# A nanobody against a histidine triad protein

The starting design is a 116-residue nanobody that rests its three CDR loops on a helix and neighbouring loops of a histidine triad (HIT) family protein.

Target: MAEDCIFCRIVAGDIPGRIVAETDHAVAFLDANPLAPGHTLVVPREHYARLDEIPSDEAADLFGAVHDITDSVEAAVDADAVSIGINDGEAAGQEVPHTHVHLVPRFEGDGGGPFHAINPNSEQPSDAELDEIADAIRDA

Starting design: QLQLVESGGGLVQAGGSMRLSCAASGTFKLVSMGWHRQAPGKQRELVAKIVFSLPVYDDSVKGRFTISRDNTKNTVYLQMNSLKVEDTAVYYCAALDISNPRYKYWGQGTQVTVSS

This is the structural model for those sequences.
């Protein structure tokens, strides 16, 4: 399974990748089909398809790597901002079943949308529904 | 040390066109080249830049200005069409060297004046 994963192969050095940073549990490399100059992926070294499969200490290291490299990515390409996100699951558009954090450099007027544009016409829950949802999340 | 040499400014009537040029000295590889402008009493603001091959425009100039880059000469050009009085400013060339992208180099500035 990991042998068929393109990200595992990049991490292992089995195929070429433009690695820009490494930590104990994470590797950062350029997206081969970038949305913008400097589009970077940060992935766990081990093969985890979904975010909740990552052990807590490895997840902390992964997000620490994201934190540490974001400014360097932005500076290196003269970006105005960075969009940071994860498509976690097929319904969110995950195409490679290995968790990857996108760092997408943004430029003024680039025509891209913000994170909240995912479903801009969603109906708003009532206060009671919000309370129930919050309780459900805490009890899960 | 990177030096930027601007040319092409001056006086033009509203609705007219003007072309700015900026050449970078030496053999530096540049992340980006472009222009900012500063009108009287205003802060210096981005007009347009080209990041590697990606052009970036402020919304106020989009569709009227075109930035282009000749990498063989380390030169950037700004074609300014349909000029408005509001475009009157000192235009500063800016560039980022790939070896030090956190430091922005600036030209001396060139005055662009758009008369009604």
């Amino acid at each position: 399974m990991a042998e068929d994963c393109i990200f595992c192969r990049i991490v292992a050095g089995d195929i070429p990748g433009r690695i820009v940073a490494e930590t104990d549990h994470a590797v950062a490399f350029l997206d081969a089909n970038p949305l913008a100059p400097g589009h970077t992926l940060v992935v766990p070294r081990e093969h985890y398809a979904r975010l909740d499969e990552i052990p807590s200490d490895e997840a902390a290291d992964l997000f620490g790597a994201v934190h540490d490299i974001t400014d360097s990515v932005e500076a290196a390409v003269d970006a105005d901002a960075v969009s940071i996100g994860i498509n976690d699951g097929e319904a969110a558009g995950q195409e490679v079943p290995h968790t990857h954090v996108h760092l997408v450099p943004r430029f003024e007027g680039d025509g891209g949308g913000p994170f909240h544009a995912i479903n801009p016409n969603s109906e708003q829950p009532s206060d009671a529904e919000l309370d129930e949802i919050a309780d459900a999340i805490r009890d899960a | 040390q990177l030096q930027l040499v601007e040319s092409g400014g001056g006086l033009v009537q509203a609705g007219g066109s003007m072309r700015l040029s900026c050449a970078a000295s030496g053999t530096f590889k540049l992340v980006s080249m472009g222009w900012h402008r500063q009108a009287p009493g205003k802060q210096r603001e981005l007009v347009a830049k080209i990041v590697f091959s990606l052009p970036v425009y402020d919304d106020s100039v989009k569709g009227r200005f075109t930035i282009s880059r000749d990498n063989t000469k380390n030169t950037v050009y700004l074609q300014m069409n349909s000029l408005k009085v509001e475009d009157t400013a000192v235009y500063y060339c800016a560039a980022l060297d790939i070896s030090n992208p956190r430091y922005k180099y600036w030209g001396q500035g060139t005055q662009v004046t758009v008369s009604s």

All structures and binding outcomes here are computed, not measured. Numbering runs sequentially along each chain and follows no antibody scheme.

On the target's helix, binder Val31, Val51 and Phe52 gather around Val77. Binder Pro101 lies against Ala75 and Ala76, and binder Arg102 forms a salt bridge with Asp71. Just past the helix, target Asp78 meets binder Ser32, Lys49 and Leu96. Binder Val51, Leu54 and Val56 cover target Phe107, while binder Asp58 sits near target Glu108.

Each trial makes substitutions in the template, the best nanobody so far, and is compared with it.

## CDR2 and CDR3 across the target's helix and loops

Trial 1. What happens with Lys49→Tyr/Val56→Tyr/Pro101→Phe?

Prediction: The variant is far inferior by the score, and the template stays. No reliable placement on the target emerges. Tyrosine cannot keep the salt bridges from Lys49 to target Asp78 and Asp80, and the added rings may crowd the interface, but the effects cannot be separated.

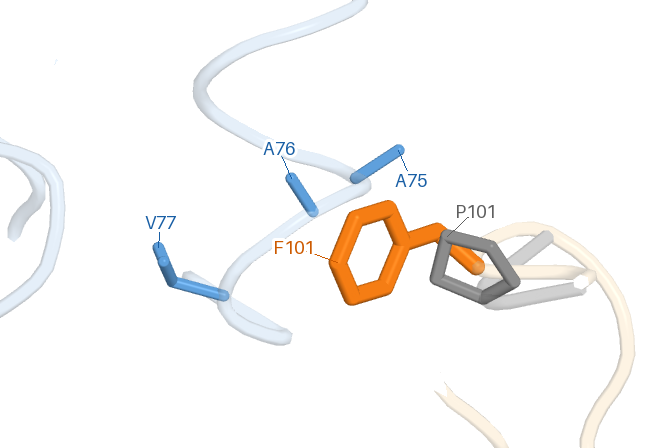
Pro101→Phe is overlaid on the template's pose by target Ala75, Ala76 and Val77, with the old side chain gray, the new one orange and target residues blue. Each close-up shows one of several predicted models, with close polar atoms joined by dashes; a bond that most other predictions lack is treated as absent in the text.

Trial 2. How does Val56→Leu/Pro101→Glu/Arg102→Met fare?

Prediction: Predicted affinity falls sharply, and the set is dropped. The new contacts are uncertain. Methionine lacks the charge that pairs Arg102 with target Asp71, and glutamate brings an acid to the nonpolar target Ala75 and Ala76. Either could contribute.

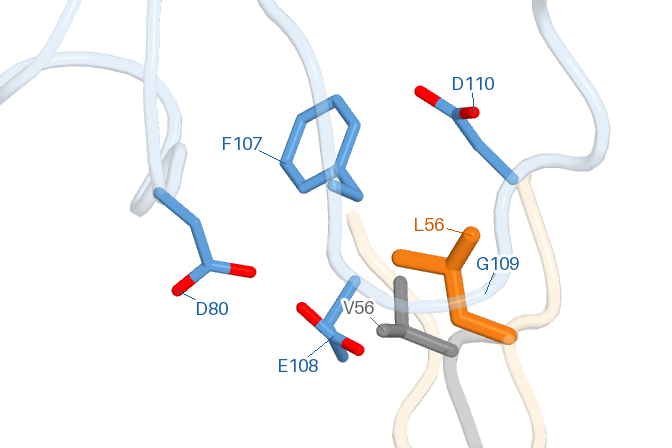
Val56→Leu is shown with target Asp80, Phe107, Glu108 and Asp110.

Trial 3. What does Pro101→Met do alone?

Prediction: It is predicted to weaken binding greatly, so proline stays. The compact proline ring fits against target Ala75 and Ala76, whereas the variant has no dependable pose. There is probably too little room beside the helix for a long side chain.

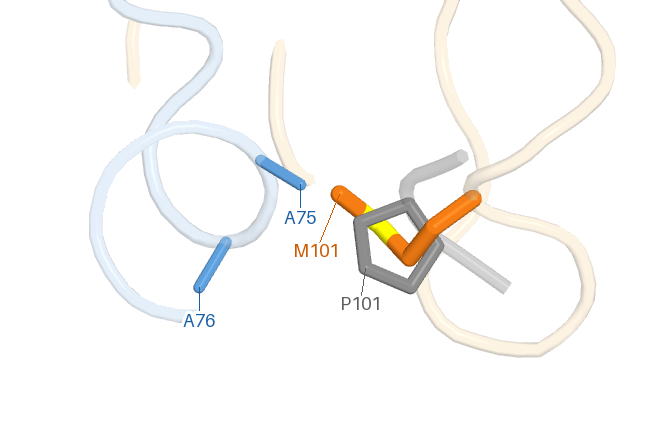
Pro101→Met appears beside target Ala75 and Ala76.

Trial 4. What follows from Leu54→Gln in CDR2?

Prediction: Predicted binding is weaker, and leucine is retained. Leu54 nestles against target Pro37 and Phe107, both nonpolar. The variant cannot be placed with confidence, but a polar amide plausibly suits that patch less well.

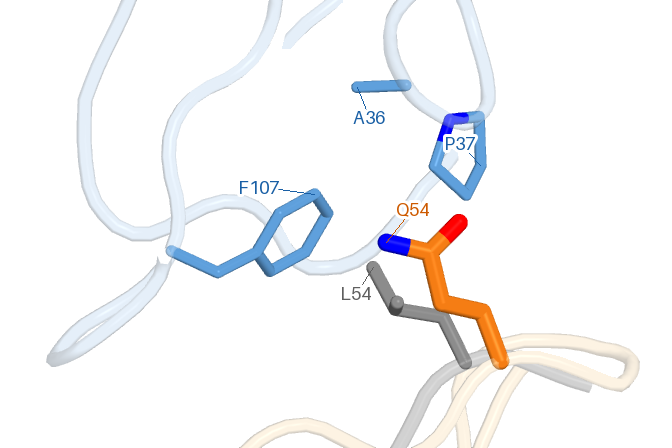
Leu54→Gln is drawn with target Ala36, Pro37 and Phe107.

Trial 5. What is the effect of Asp58→Ser/Pro101→Val?

Prediction: Predicted affinity rises, and this variant becomes the template. Asp58 holds a negative charge near target Glu108, while neutral serine only grazes it, which may relieve repulsion. Valine, compact like proline, keeps the contacts with target Ala75 and Ala76. Neither substitution can take sole credit.

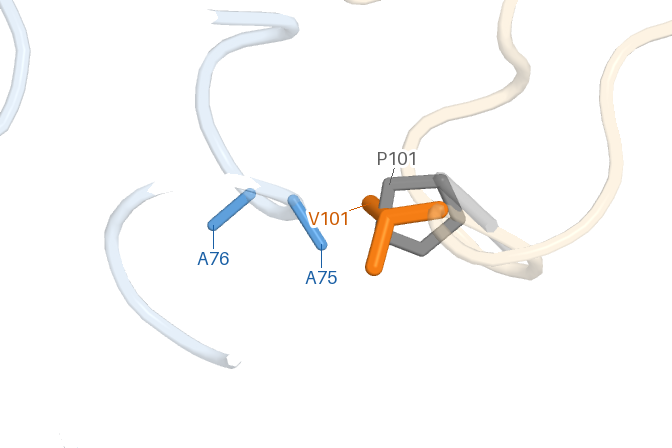
Pro101→Val is shown next to target Ala75 and Ala76.

## The target's stretch from Asp71 to Asp78

Trial 6. How does Leu96→Asn/Val101→Leu in CDR3 compare?

Prediction: Predicted binding is much weaker, and the template stands. Leu96 leans on target Asp78 and Val101 on the target's helix, but the variant has no trustworthy pose. Leucine may be too long at 101, as methionine seems to be, though the polar asparagine may also cost packing.

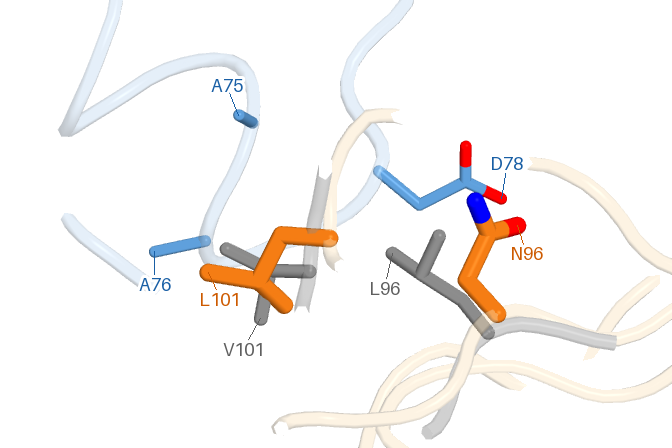
Leu96→Asn/Val101→Leu appears with target Ala75, Ala76 and Asp78.

Trial 7. What comes of Ser58→Arg/Leu96→Lys?

Prediction: Predicted affinity is about unchanged, so neither is adopted. Lys96 keeps leucine's contact with target Asp78 and adds a salt bridge to it. Arg58, like serine, only brushes target Glu108. The new ion pair brings no evident net gain, perhaps because charged groups must shed water to meet.

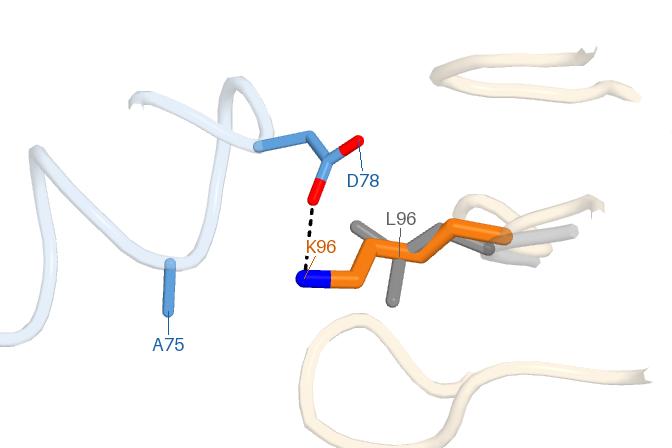
Leu96→Lys is drawn beside target Ala75 and Asp78.

Trial 8. What does Arg102→Lys do?

Prediction: Lysine is inferior by the score, and arginine remains. In the template, Arg102 pairs with target Asp71, hydrogen-bonds to target Ser72 and lies along target Ala75. Lysine's placement is unresolved. Since the charge is preserved, arginine's reach and broad hydrogen-bonding tip probably matter.

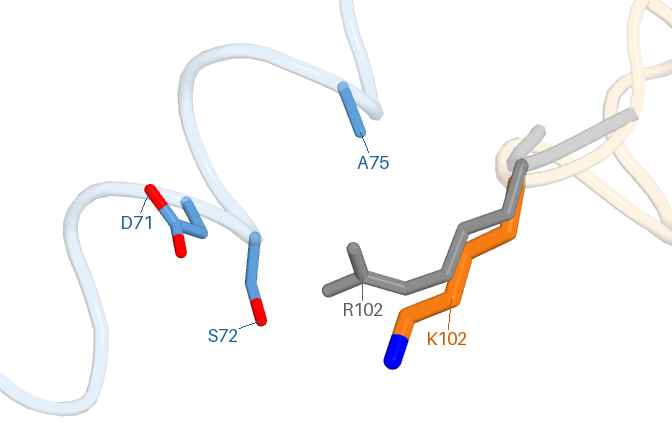
Arg102→Lys is shown with target Asp71, Ser72 and Ala75.

## CDR2 and the target's Phe107 loop

Trial 9. How does Val56→Leu fare by itself?

Prediction: It is predicted to strengthen binding and joins the template. Valine touches target Phe107 and Glu108, whereas leucine touches Phe107 and Asp110. Binder Leu46 now meets target Glu108 and binder Val51 meets target Pro37, although binder Lys49 loses its packing against target Asp78. The longer side chain seems to seat this face more snugly, which suggests that the loss in trial 2 comes from the accompanying substitutions.

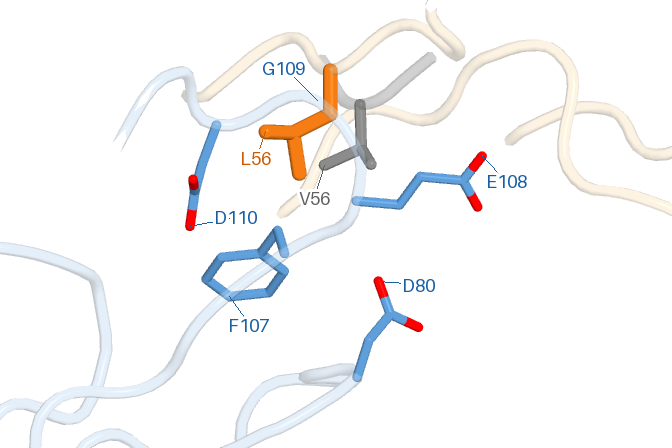
Val56→Leu appears among target Asp80, Phe107, Glu108 and Asp110.

Trial 10. What happens with Leu56→Val/Ser58→Asp?

Prediction: Predicted affinity falls, so Leu56 and Ser58 stay. Restoring these starting residues undoes the packing gained in trial 9, and binder Lys104 loses a salt bridge with target Asp78. Binder Asp58 and Asp59 both lie near target Glu108, so repulsion probably adds to the poorer fit.

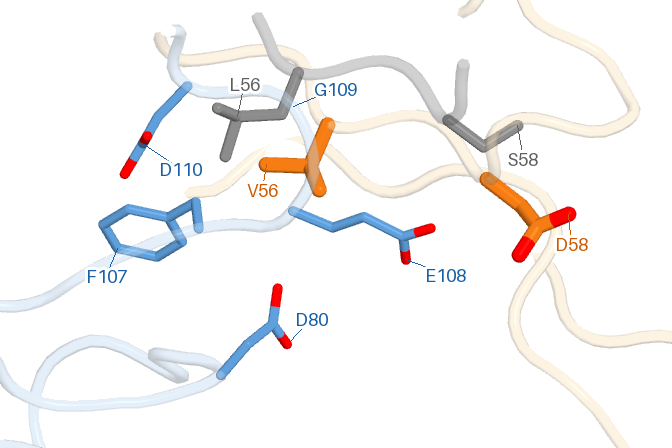
Leu56→Val/Ser58→Asp is drawn with target Asp80 and the loop from Phe107 to Asp110.

## CDR1, CDR3 and the edges of the site

Trial 11. What is the effect of Ser32→Tyr/Val101→Met?

Prediction: The pair is predicted to weaken binding greatly and is set aside. Little Ser32 in CDR1 hydrogen-bonds to target Asp78, where tyrosine may not fit. The variant's contacts are unclear, and methionine at 101, already unfavorable in trial 3, could be enough to explain the loss.

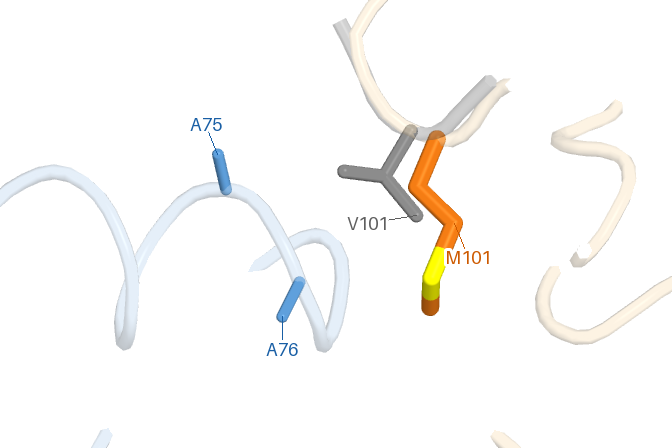
Val101→Met is overlaid on the template's pose beside target Ala75 and Ala76.

Trial 12. How does Ser32→Lys/Tyr57→His/Val101→Phe compare?

Prediction: It is far inferior by the score, leaving the template as it is. No convincing complex results. Tyr57 only skims target Glu108 and Gly109, so added bulk at the closer contacts, 32 by target Asp78 and 101 by the helix, is the likelier cause.

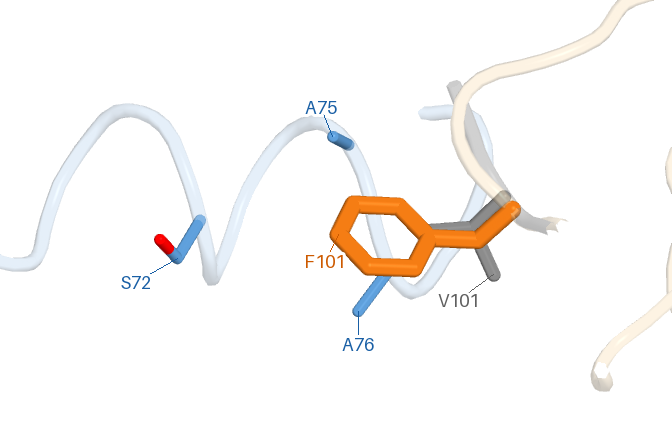
Val101→Phe is laid onto the template's pose near target Ser72, Ala75 and Ala76.

Trial 13. What comes of Ser58→Arg/Asn100→Asp/Lys104→Arg?

Prediction: Predicted binding is stronger, and all three enter the template. Where serine makes only faint contact, Arg58 forms a salt bridge with target Glu108, which it does not do in trial 7. Arg104 keeps lysine's bridge to target Asp78, and neither residue at 100 makes lasting contact. Better charge pairing is plausible, but no substitution is isolated.

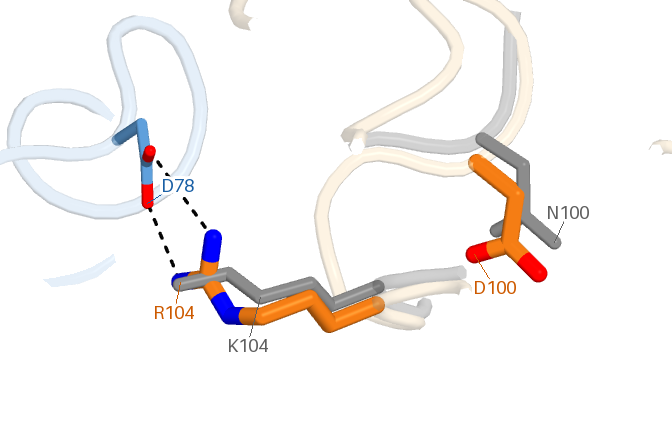
Asn100→Asp/Lys104→Arg is shown with target Asp78.

Trial 14. What does Arg102→Thr/Arg104→Val do?

Prediction: Predicted affinity falls steeply, and both arginines are kept. The salt bridges to target Asp71 and Asp78 vanish, along with packing from position 102 against target Ala75. Neither replacement holds any contact, probably because both are short and uncharged.

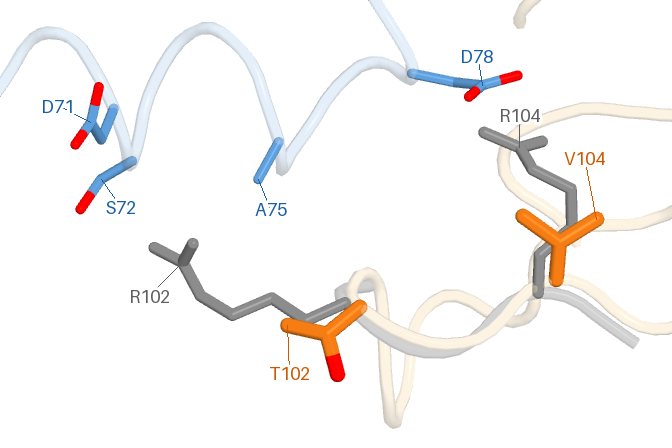
Arg102→Thr/Arg104→Val appears with target Asp71, Ser72, Ala75 and Asp78.

Trial 15. What follows from Leu30→Phe/Asp97→Ile?

Prediction: This variant is superior by the score and becomes the template. Neither position 30 in CDR1 nor 97 in CDR3 touches the target consistently, before or after, so the contacts do not explain the gain.

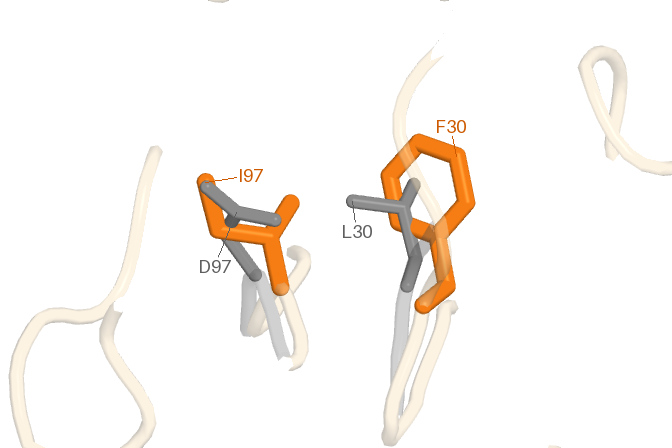
Leu30→Phe/Asp97→Ile is shown with no target residue near enough to draw.

## The whole interface

The design from trial 15 is the best overall, with a confidently modelled interface and far stronger predicted binding than the start. It carries Leu30→Phe/Val56→Leu/Asp58→Arg/Asp97→Ile/Asn100→Asp/Pro101→Val/Lys104→Arg.

Final design: QLQLVESGGGLVQAGGSMRLSCAASGTFKFVSMGWHRQAPGKQRELVAKIVFSLPLYRDSVKGRFTISRDNTKNTVYLQMNSLKVEDTAVYYCAALIISDVRYRYWGQGTQVTVSS

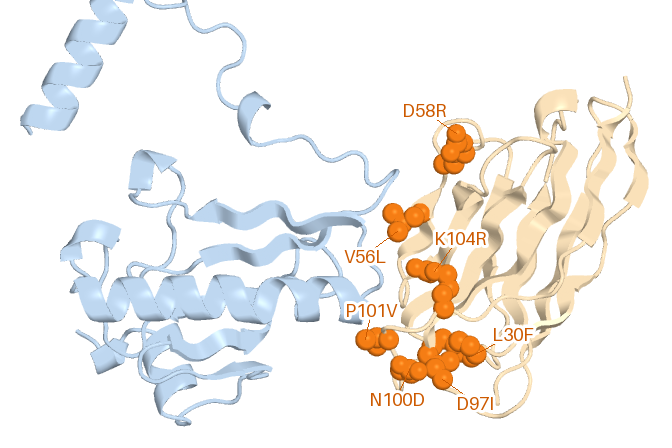
The final complex shows the target in pale blue and the binder in pale orange, with side chains that differ from the start as orange spheres.

The predictions favor nonpolar packing bordered by positive charge. Binder Val31, Val51 and Phe52 cover target Val77, and leucines at 54 and 56 suit the patch around target Phe107. The target's acids take basic partners: Arg102 for Asp71, Lys49 and Arg104 for Asp78, and Arg58 for Glu108. Compact side chains are favored at binder 101, where valine meets the helix, and probably at 32, where serine hydrogen-bonds to target Asp78.

The predictions disfavor long or bulky residues at binder 101, a polar residue such as glutamine at 54, and replacing Arg102, even with lysine. An acid at 58 also appears unfavorable, while further positive charge, tried at 96 together with 58, brings no clear predicted benefit.